The target is a diguanylate cyclase (GGDEF) domain-containing protein from Arboricoccus pini, possibly just one domain of it: MHFFAFYDVLTGLPNRRLFLEKLLQSLEHARVINGMVAVLLLDLDRFRLINESLGFATGDQVLSAVAGRLVAQLGEQETTARLSSDEFIILVPNVGSVEAAGKMARHLLETIRSGLVLADHELSL

The starting binder is a nanobody of 113 residues: QVQLVESGGGLVQPGRSLRLSCAASGYSISNLYVAWYRQAPGKQRELVASINGIGYTYYADSVKGRFTISRDNGKNTVYLQMNSLKPEDTAVYYCNVYFSGYWGQGTQVTVSS

Backbone model:
Amino acid sequence: MHFFAFYDVLTGLPNRRLFLEKLLQSLEHARVINGMVAVLLLDLDRFRLINESLGFATGDQVLSAVAGRLVAQLGEQETTARLSSDEFIILVPNVGSVEAAGKMARHLLETIRSGLVLADHELSL
Amino acid sequence: QVQLVESGGGLVQPGRSLRLSCAASGYSISNLYVAWYRQAPGKQRELVASINGIGYTYYADSVKGRFTISRDNGKNTVYLQMNSLKPEDTAVYYCNVYFSGYWGQGTQVTVSS
Repeated sequence: MHFFAFYDVLTGLPNRRLFLEKLLQSLEHARVINGMVAVLLLDLDRFRLINESLGFATGDQVLSAVAGRLVAQLGEQETTARLSSDEFIILVPNVGSVEAAGKMARHLLETIRSGLVLADHELSL
Repeated sequence: QVQLVESGGGLVQPGRSLRLSCAASGYSISNLYVAWYRQAPGKQRELVASINGIGYTYYADSVKGRFTISRDNGKNTVYLQMNSLKPEDTAVYYCNVYFSGYWGQGTQVTVSS
């Protein structure tokens, strides 16, 4: 397995390619069980400002912290990947309803937006 | 073929320490997101600590300040140093490369007076 073909070097999370492969598997399974799949996209609204005012090293620490918080909130069935500098995507392979997907998205946003303490700074996202 | 082998668990008294090891074979884990999870009987598996490709660490609130995750690239091994152990830390501990699908049999940690 070639790590760099499937994983983001900074965070160690799946990249776009690996995420898409898992998504296809999840959609096929959902067809079989007549289930529902949710895909959540998260953008870090202030990430460019963090890079510009605090430097790229701090920006990398923010991305690493977000990755850790997402993985901590997600179960074994859910998957997260980093798509680009400030974009994360989450696969929820068997969601019970649209309402449940919305509740999860709100919860994840609250977890991410909690203050971050990085390099002696507390940041809000 | 890829293997992750956890070791270092045991029975200890509250307040004592253990160091868990996660040794990888079959490929390098030096740039990977490696995490320790634990599962107590009747509970869901939960993330305890993780270390990403650049060495950034994350800790669950319940262990922050007591546990330390580290990586030794020369030994292809990730460690979990567990200090000030409490009875609520009793669980089977697993290491995992995120999204790899491989879970070992784990190592039992029991904290009991």

The site spans a helical stretch of the target from Asp60 to Ala72, a loop from Tyr7 to Pro14, and strand residues Thr79 and Thr80, along with neighbours such as Phe3, Lys22 and Glu76. Numbering runs sequentially along each chain, with no antibody scheme. Nothing here is measured: structures and binding effects alike are computational predictions.

Each trial changes the parent sequence, meaning the best design so far. At first that is the starting nanobody, which has no reliable modelled position on the target.

Trial 1 makes Ile54→Met and Tyr58→Ser in the binder's CDR2, and predicted affinity decreases. One side chain becomes more flexible and the other loses its ring, but without a dependable pose, contacts cannot explain the drop.

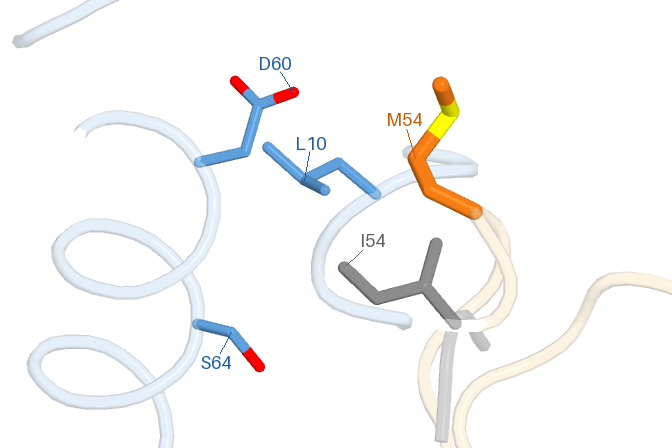
Ile54→Met near target Leu10, Asp60 and Ser64, with the old side chain gray, the new one orange and target residues blue. Dashes in these pictures mark polar contacts in a single prediction; the text counts only contacts that most of the models share.

Trial 2, Asn31→Pro with Leu32→Ile in CDR1, gives a seemingly weaker binder in the model. Both residues restrict the backbone more than those they replace, and the placement stays uncertain.

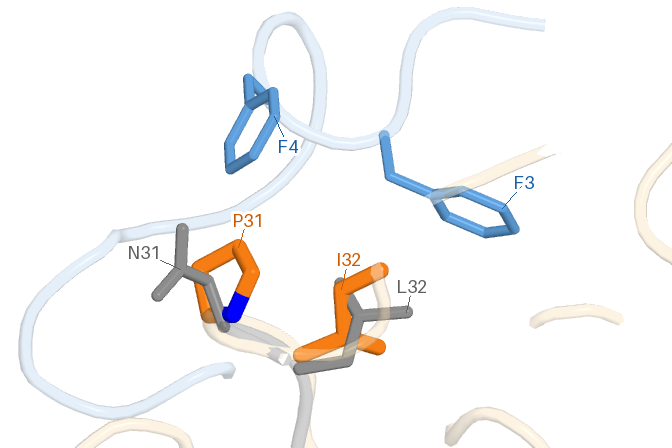
Asn31→Pro and Leu32→Ile with target Phe3 and Phe4.

Trial 3 pairs Gly53→Met in CDR2 with Phe99→Tyr in CDR3, and computed binding is weaker than the parent's. The changes add bulk and a hydroxyl, respectively, without settling the nanobody anywhere.

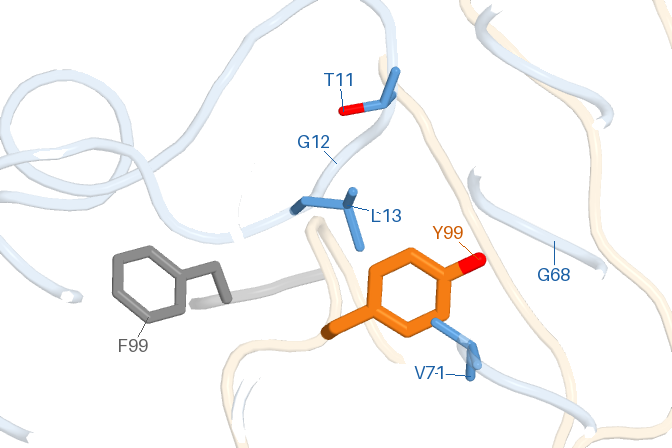
Phe99→Tyr near target Leu13 and Val71, with the old binder laid onto the new pose.

In trial 4, Tyr56→Met lowers predicted affinity. A flexible chain replaces a CDR2 ring, though no trustworthy contacts show why that matters.

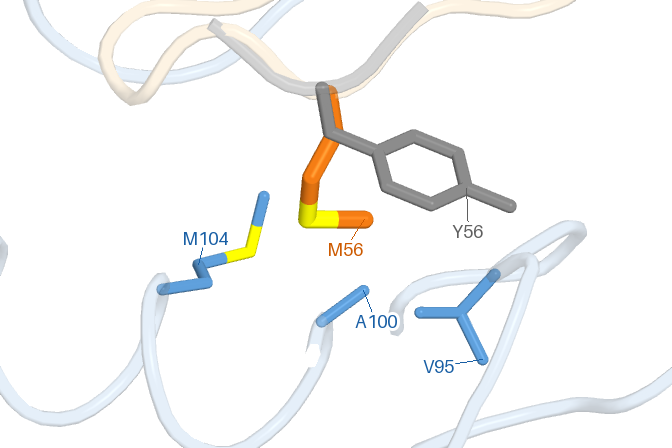
Tyr56→Met near target Val95, Ala100 and Met104, with the old binder laid onto the new pose.

Trial 5's Asn31→Leu variant, modelled with the target, seems about the same as a binder. Swapping an amide for a similarly sized hydrocarbon leaves the pose unresolved, and the change is not kept.

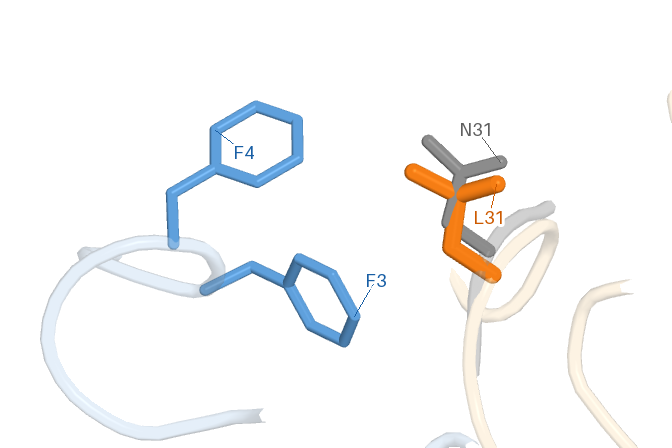
Asn31→Leu with target Phe3 and Phe4.

Trial 6 tests Leu32→Tyr, and predicted binding falls below the parent's. The larger, aromatic side chain brings no credible pose to interpret.

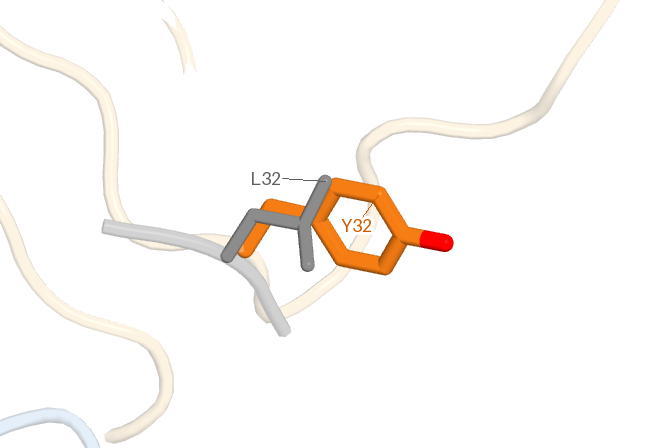
Leu32→Tyr, with the old binder laid onto the new pose and no target residue close enough to draw.

With Asn52→Val and Gly53→Asn in trial 7, computed affinity decreases. The pair effectively moves an amide one step along CDR2, and the docking remains in doubt.

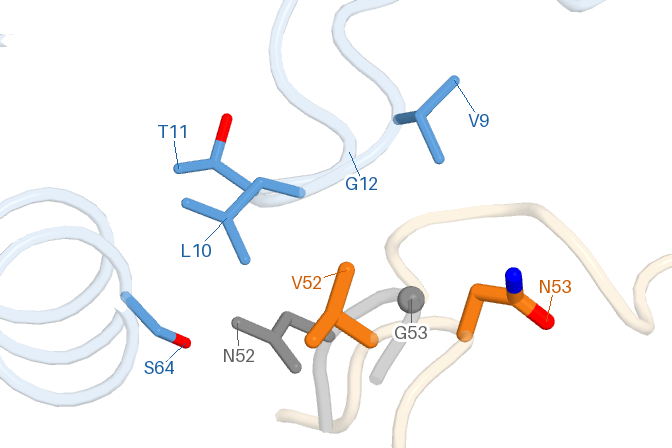
Asn52→Val and Gly53→Asn with target Val9 to Gly12 and Ser64.

Trial 8 combines Tyr56→Glu with Tyr58→Trp, and the modelled binder appears weaker. Neither the new charge nor the wider ring has reliable contacts, so the parent remains the starting sequence.

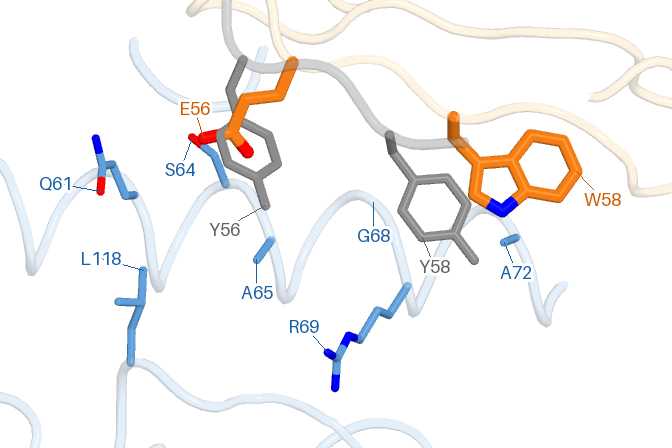
Tyr56→Glu and Tyr58→Trp near target Gln61, Ser64, Gly68, Arg69 and Ala72.

Trial 9 makes Gly53→Pro, and predicted binding is far stronger than the parent's. The nanobody now takes a well-defined pose, with Pro53 against the target's Val9, Leu10, Thr11 and Gly12.

Glycine is the most flexible residue, whereas proline fixes the backbone and offers a compact nonpolar ring. It plausibly holds CDR2 in a shape that fits this target loop, which methionine and asparagine did not achieve in their paired trials. Pro53 joins the parent sequence.

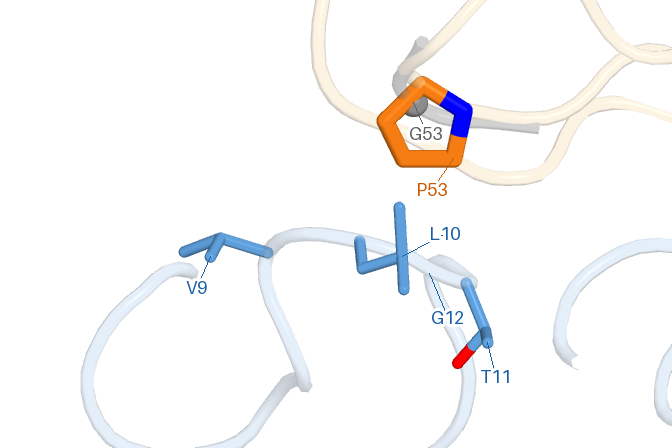
Gly53→Pro with target Val9, Leu10, Thr11 and Gly12.

In trial 10, Tyr27→Arg in CDR1 and Tyr98→Phe in CDR3 sharply reduce predicted affinity. In the parent, Tyr27 rests on target Phe3 and hydrogen bonds to the backbone of Met1. Tyr98 sits among target Leu13, Pro14, Val71 and Thr80, hydrogen bonding to Thr80's backbone.

Phenylalanine lacks the hydroxyl for such a bond, and arginine brings charge to a spot beside an aromatic ring. The variant has no dependable pose, and either change could be responsible.

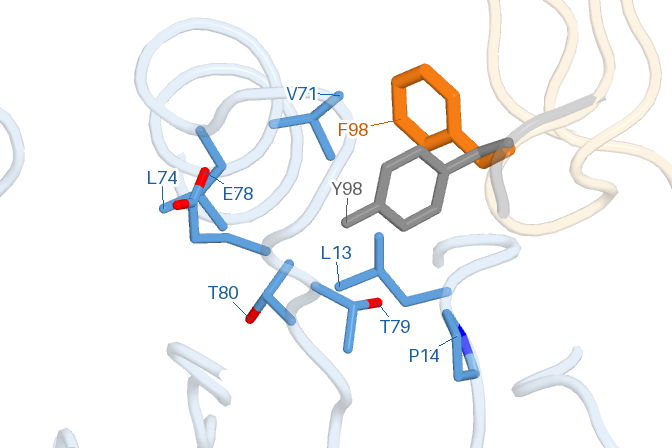
Tyr98→Phe near target Leu13, Pro14, Val71 and Thr80, with the variant laid onto the earlier design's pose.

Trial 11, Tyr58→Leu with Tyr98→His, yields a seemingly much weaker binder in the model. Tyr58 lay across Gly68, Arg69 and Ala72 of the target helix, while leucine reaches only Gly68. His98 keeps just Val71 and loses the bond to Thr80, and the binder's Phe99 leaves target Lys22. Both replacements are probably too short to cover the same surface.

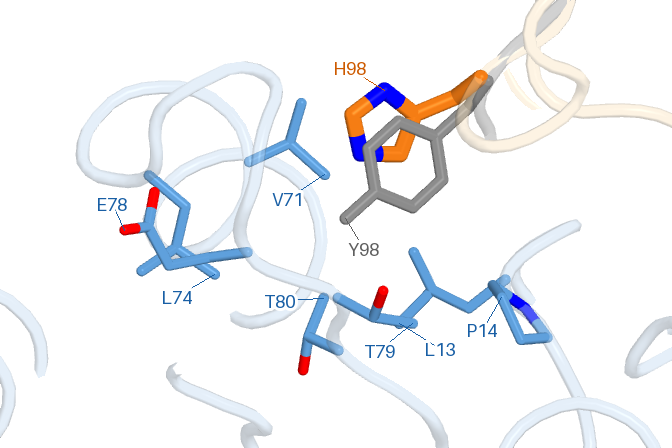
Tyr98→His near target Leu13, Pro14, Val71 and Thr80.

For Tyr27→Pro and Asn52→Ser in trial 12, computed binding is far below the parent's. Pro27 makes no lasting contact with the target. Asn52 had hydrogen bonded to target Ser64, but the shorter serine only grazes it and Thr11. New contacts from binder Leu32 to target Tyr7, and binder Tyr33 to target Gly68, apparently do not compensate.

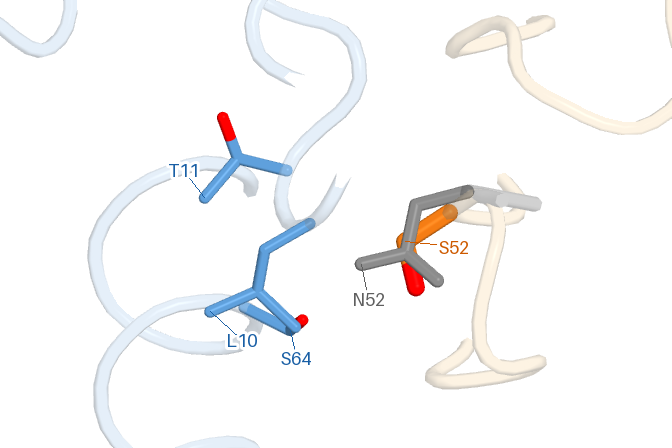
Asn52→Ser with target Leu10, Thr11 and Ser64.

In trial 13, Tyr33→Trp in CDR1 causes a large fall in predicted affinity. Tyrosine touched target Gly12 and Val71. Tryptophan gives up Val71 and spreads over Thr11, Gly12, Leu13, Ala67 and Gly68.

Other contacts shift too. The binder's Asn31, Ile54 and Phe99 gain partners, but its Leu47, Pro53 and Tyr58 lose target Ala72, Val9 and Gly68, respectively. The double ring likely wedges between the target's loop and helix and unseats its neighbours, so touching more residues need not mean fitting better.

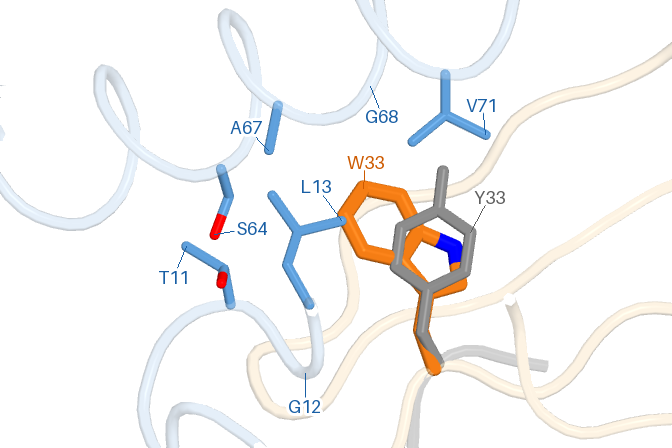
Tyr33→Trp among target Thr11, Gly12, Leu13, Ala67, Gly68 and Val71.

Trial 14 introduces Asn52→Thr and, in CDR3, Ser100→Phe, and the modelled binder looks much weaker. Thr52 touches target Ser64 without the hydrogen bond. Ser100 only brushed target Tyr7, whereas Phe100 leans on Phe3.

The binder's Tyr33 and Ile54 pick up contacts with the helix, while Pro53 slips off target Val9. The missing bond is a suspect, as in trial 12, though the added bulk at 100 could also be disruptive.

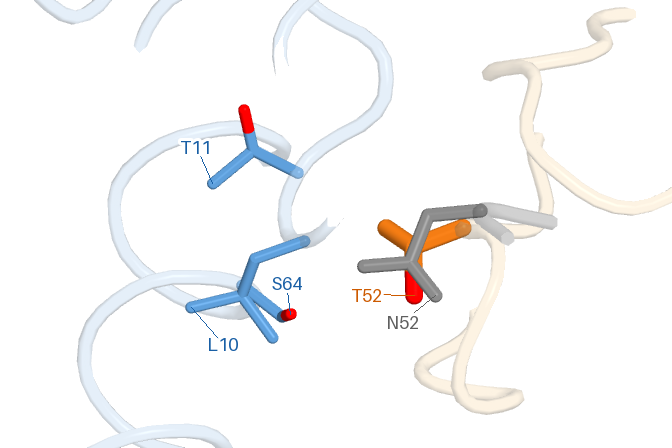
Asn52→Thr with target Leu10, Thr11 and Ser64.

Trial 15 pairs Tyr58→Phe with Phe99→Val, and predicted binding is stronger than the parent's. Phe58 retains Gly68, Arg69 and Ala72 on the target, suggesting that the ring matters here and the hydroxyl is dispensable.

Val99 keeps target Pro14, Lys22 and Thr79, but gives up Leu18 and a hydrogen bond from its backbone to Tyr7. These contacts do not explain the gain, and neither change can take sole credit. Both are carried forward.

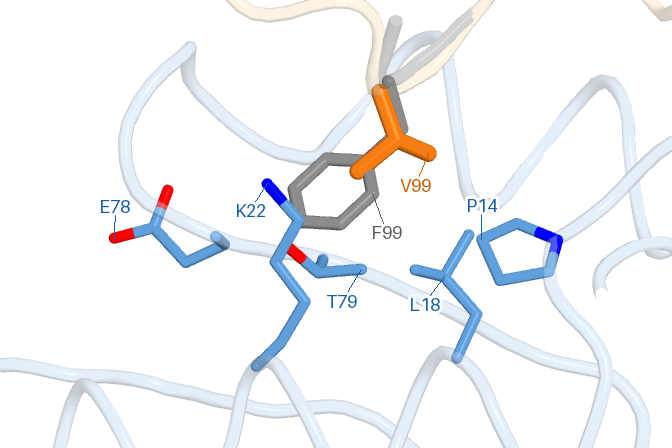
Phe99→Val with target Pro14, Leu18, Lys22, Glu78 and Thr79.

With Tyr27→Asn and Tyr33→Phe in trial 16, computed affinity increases. Asn27 leaves target Phe3 and only skims Met1, so a ring at 27 appears unnecessary. Phe33 holds target Gly12 and Val71 and adds Gly68.

Glycines leave exposed backbone for a flat ring to lie against, and phenylalanine may fit there more snugly than tyrosine or the larger tryptophan. Its share of the gain is not isolated, and both changes enter the parent sequence.

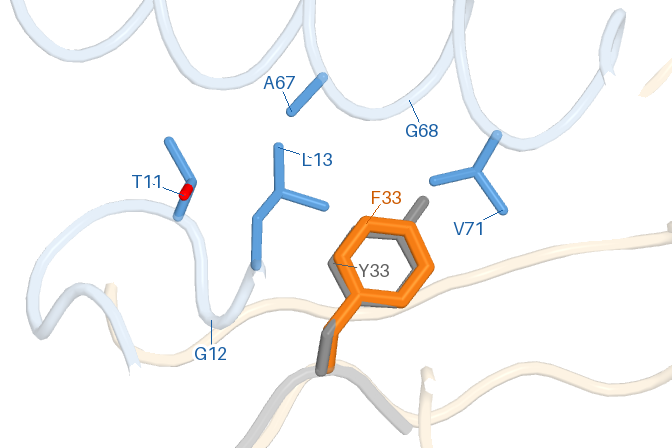
Tyr33→Phe among target Thr11, Gly12, Leu13, Ala67, Gly68 and Val71.

Trial 17, Tyr98→Phe with Val99→Tyr, produces a seemingly far weaker binder in the model. Phe98 keeps only Val71 of its target partners and loses the bond to Thr80's backbone. Tyr99 stays on target Pro14, trades Lys22 for Thr79 and Thr80, and makes its own hydrogen bond to Thr80.

Moving the hydroxyl one residue along apparently cannot replace the original arrangement. Every replacement of Tyr98 accompanies a large predicted loss, although each comes with a second change.

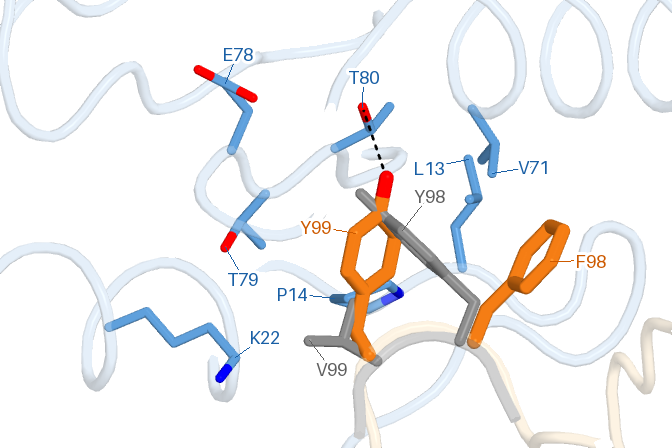
Val99→Tyr and Tyr98→Phe near target Leu13, Pro14, Lys22, Val71 and Thr80.

The best design overall comes from trial 16 and carries Tyr27→Asn, Tyr33→Phe, Gly53→Pro, Tyr58→Phe and Phe99→Val. It has a confidently modelled interface and is predicted to bind far better than the start: QVQLVESGGGLVQPGRSLRLSCAASGNSISNLFVAWYRQAPGKQRELVASINPIGYTFYADSVKGRFTISRDNGKNTVYLQMNSLKPEDTAVYYCNVYVSGYWGQGTQVTVSS

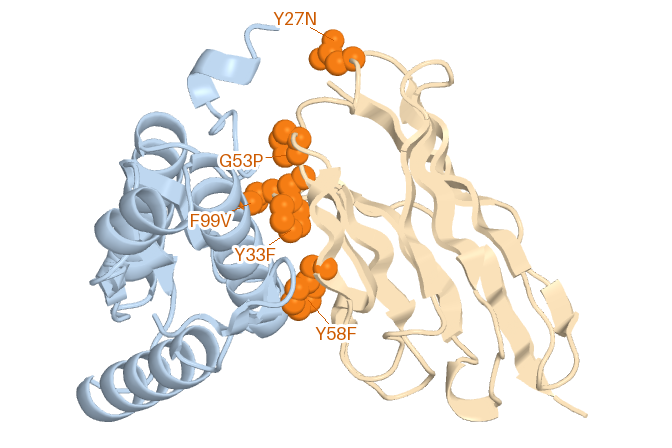
The final complex, with the target pale blue, the binder pale orange and side chains that differ from the start as orange spheres.

For this target, the predictions favor a compact, rigid proline at binder position 53 against the Val9 to Gly12 loop, the one improvement traced to a single change. They also favor tyrosine at 98, filling the patch around target Leu13, Pro14 and Val71 while bonding to Thr80, and asparagine at 52 to reach target Ser64. Phenylalanines at 33 and 58 suit the small residues around target Gly68, and valine suffices at 99. These preferences rest largely on paired changes.

Around that core, binder Asn31 and Leu32 cover target Phe3, Ile54 meets Leu10 and Asp60, and Tyr56 lies on Ser64 and Ala65. The framework contributes too: Leu47 touches target Val71 and Ala72, while Arg45 forms a salt bridge with target Glu76 and Trp103 rests against it.

The models argue against tryptophan at 33 and, more tentatively, against shortening the side chains at 52 or 58, replacing Tyr98, or putting large rings such as tyrosine at 99 and phenylalanine at 100. Extra contacts appear to be a poor trade when they displace the ones that seat the binder.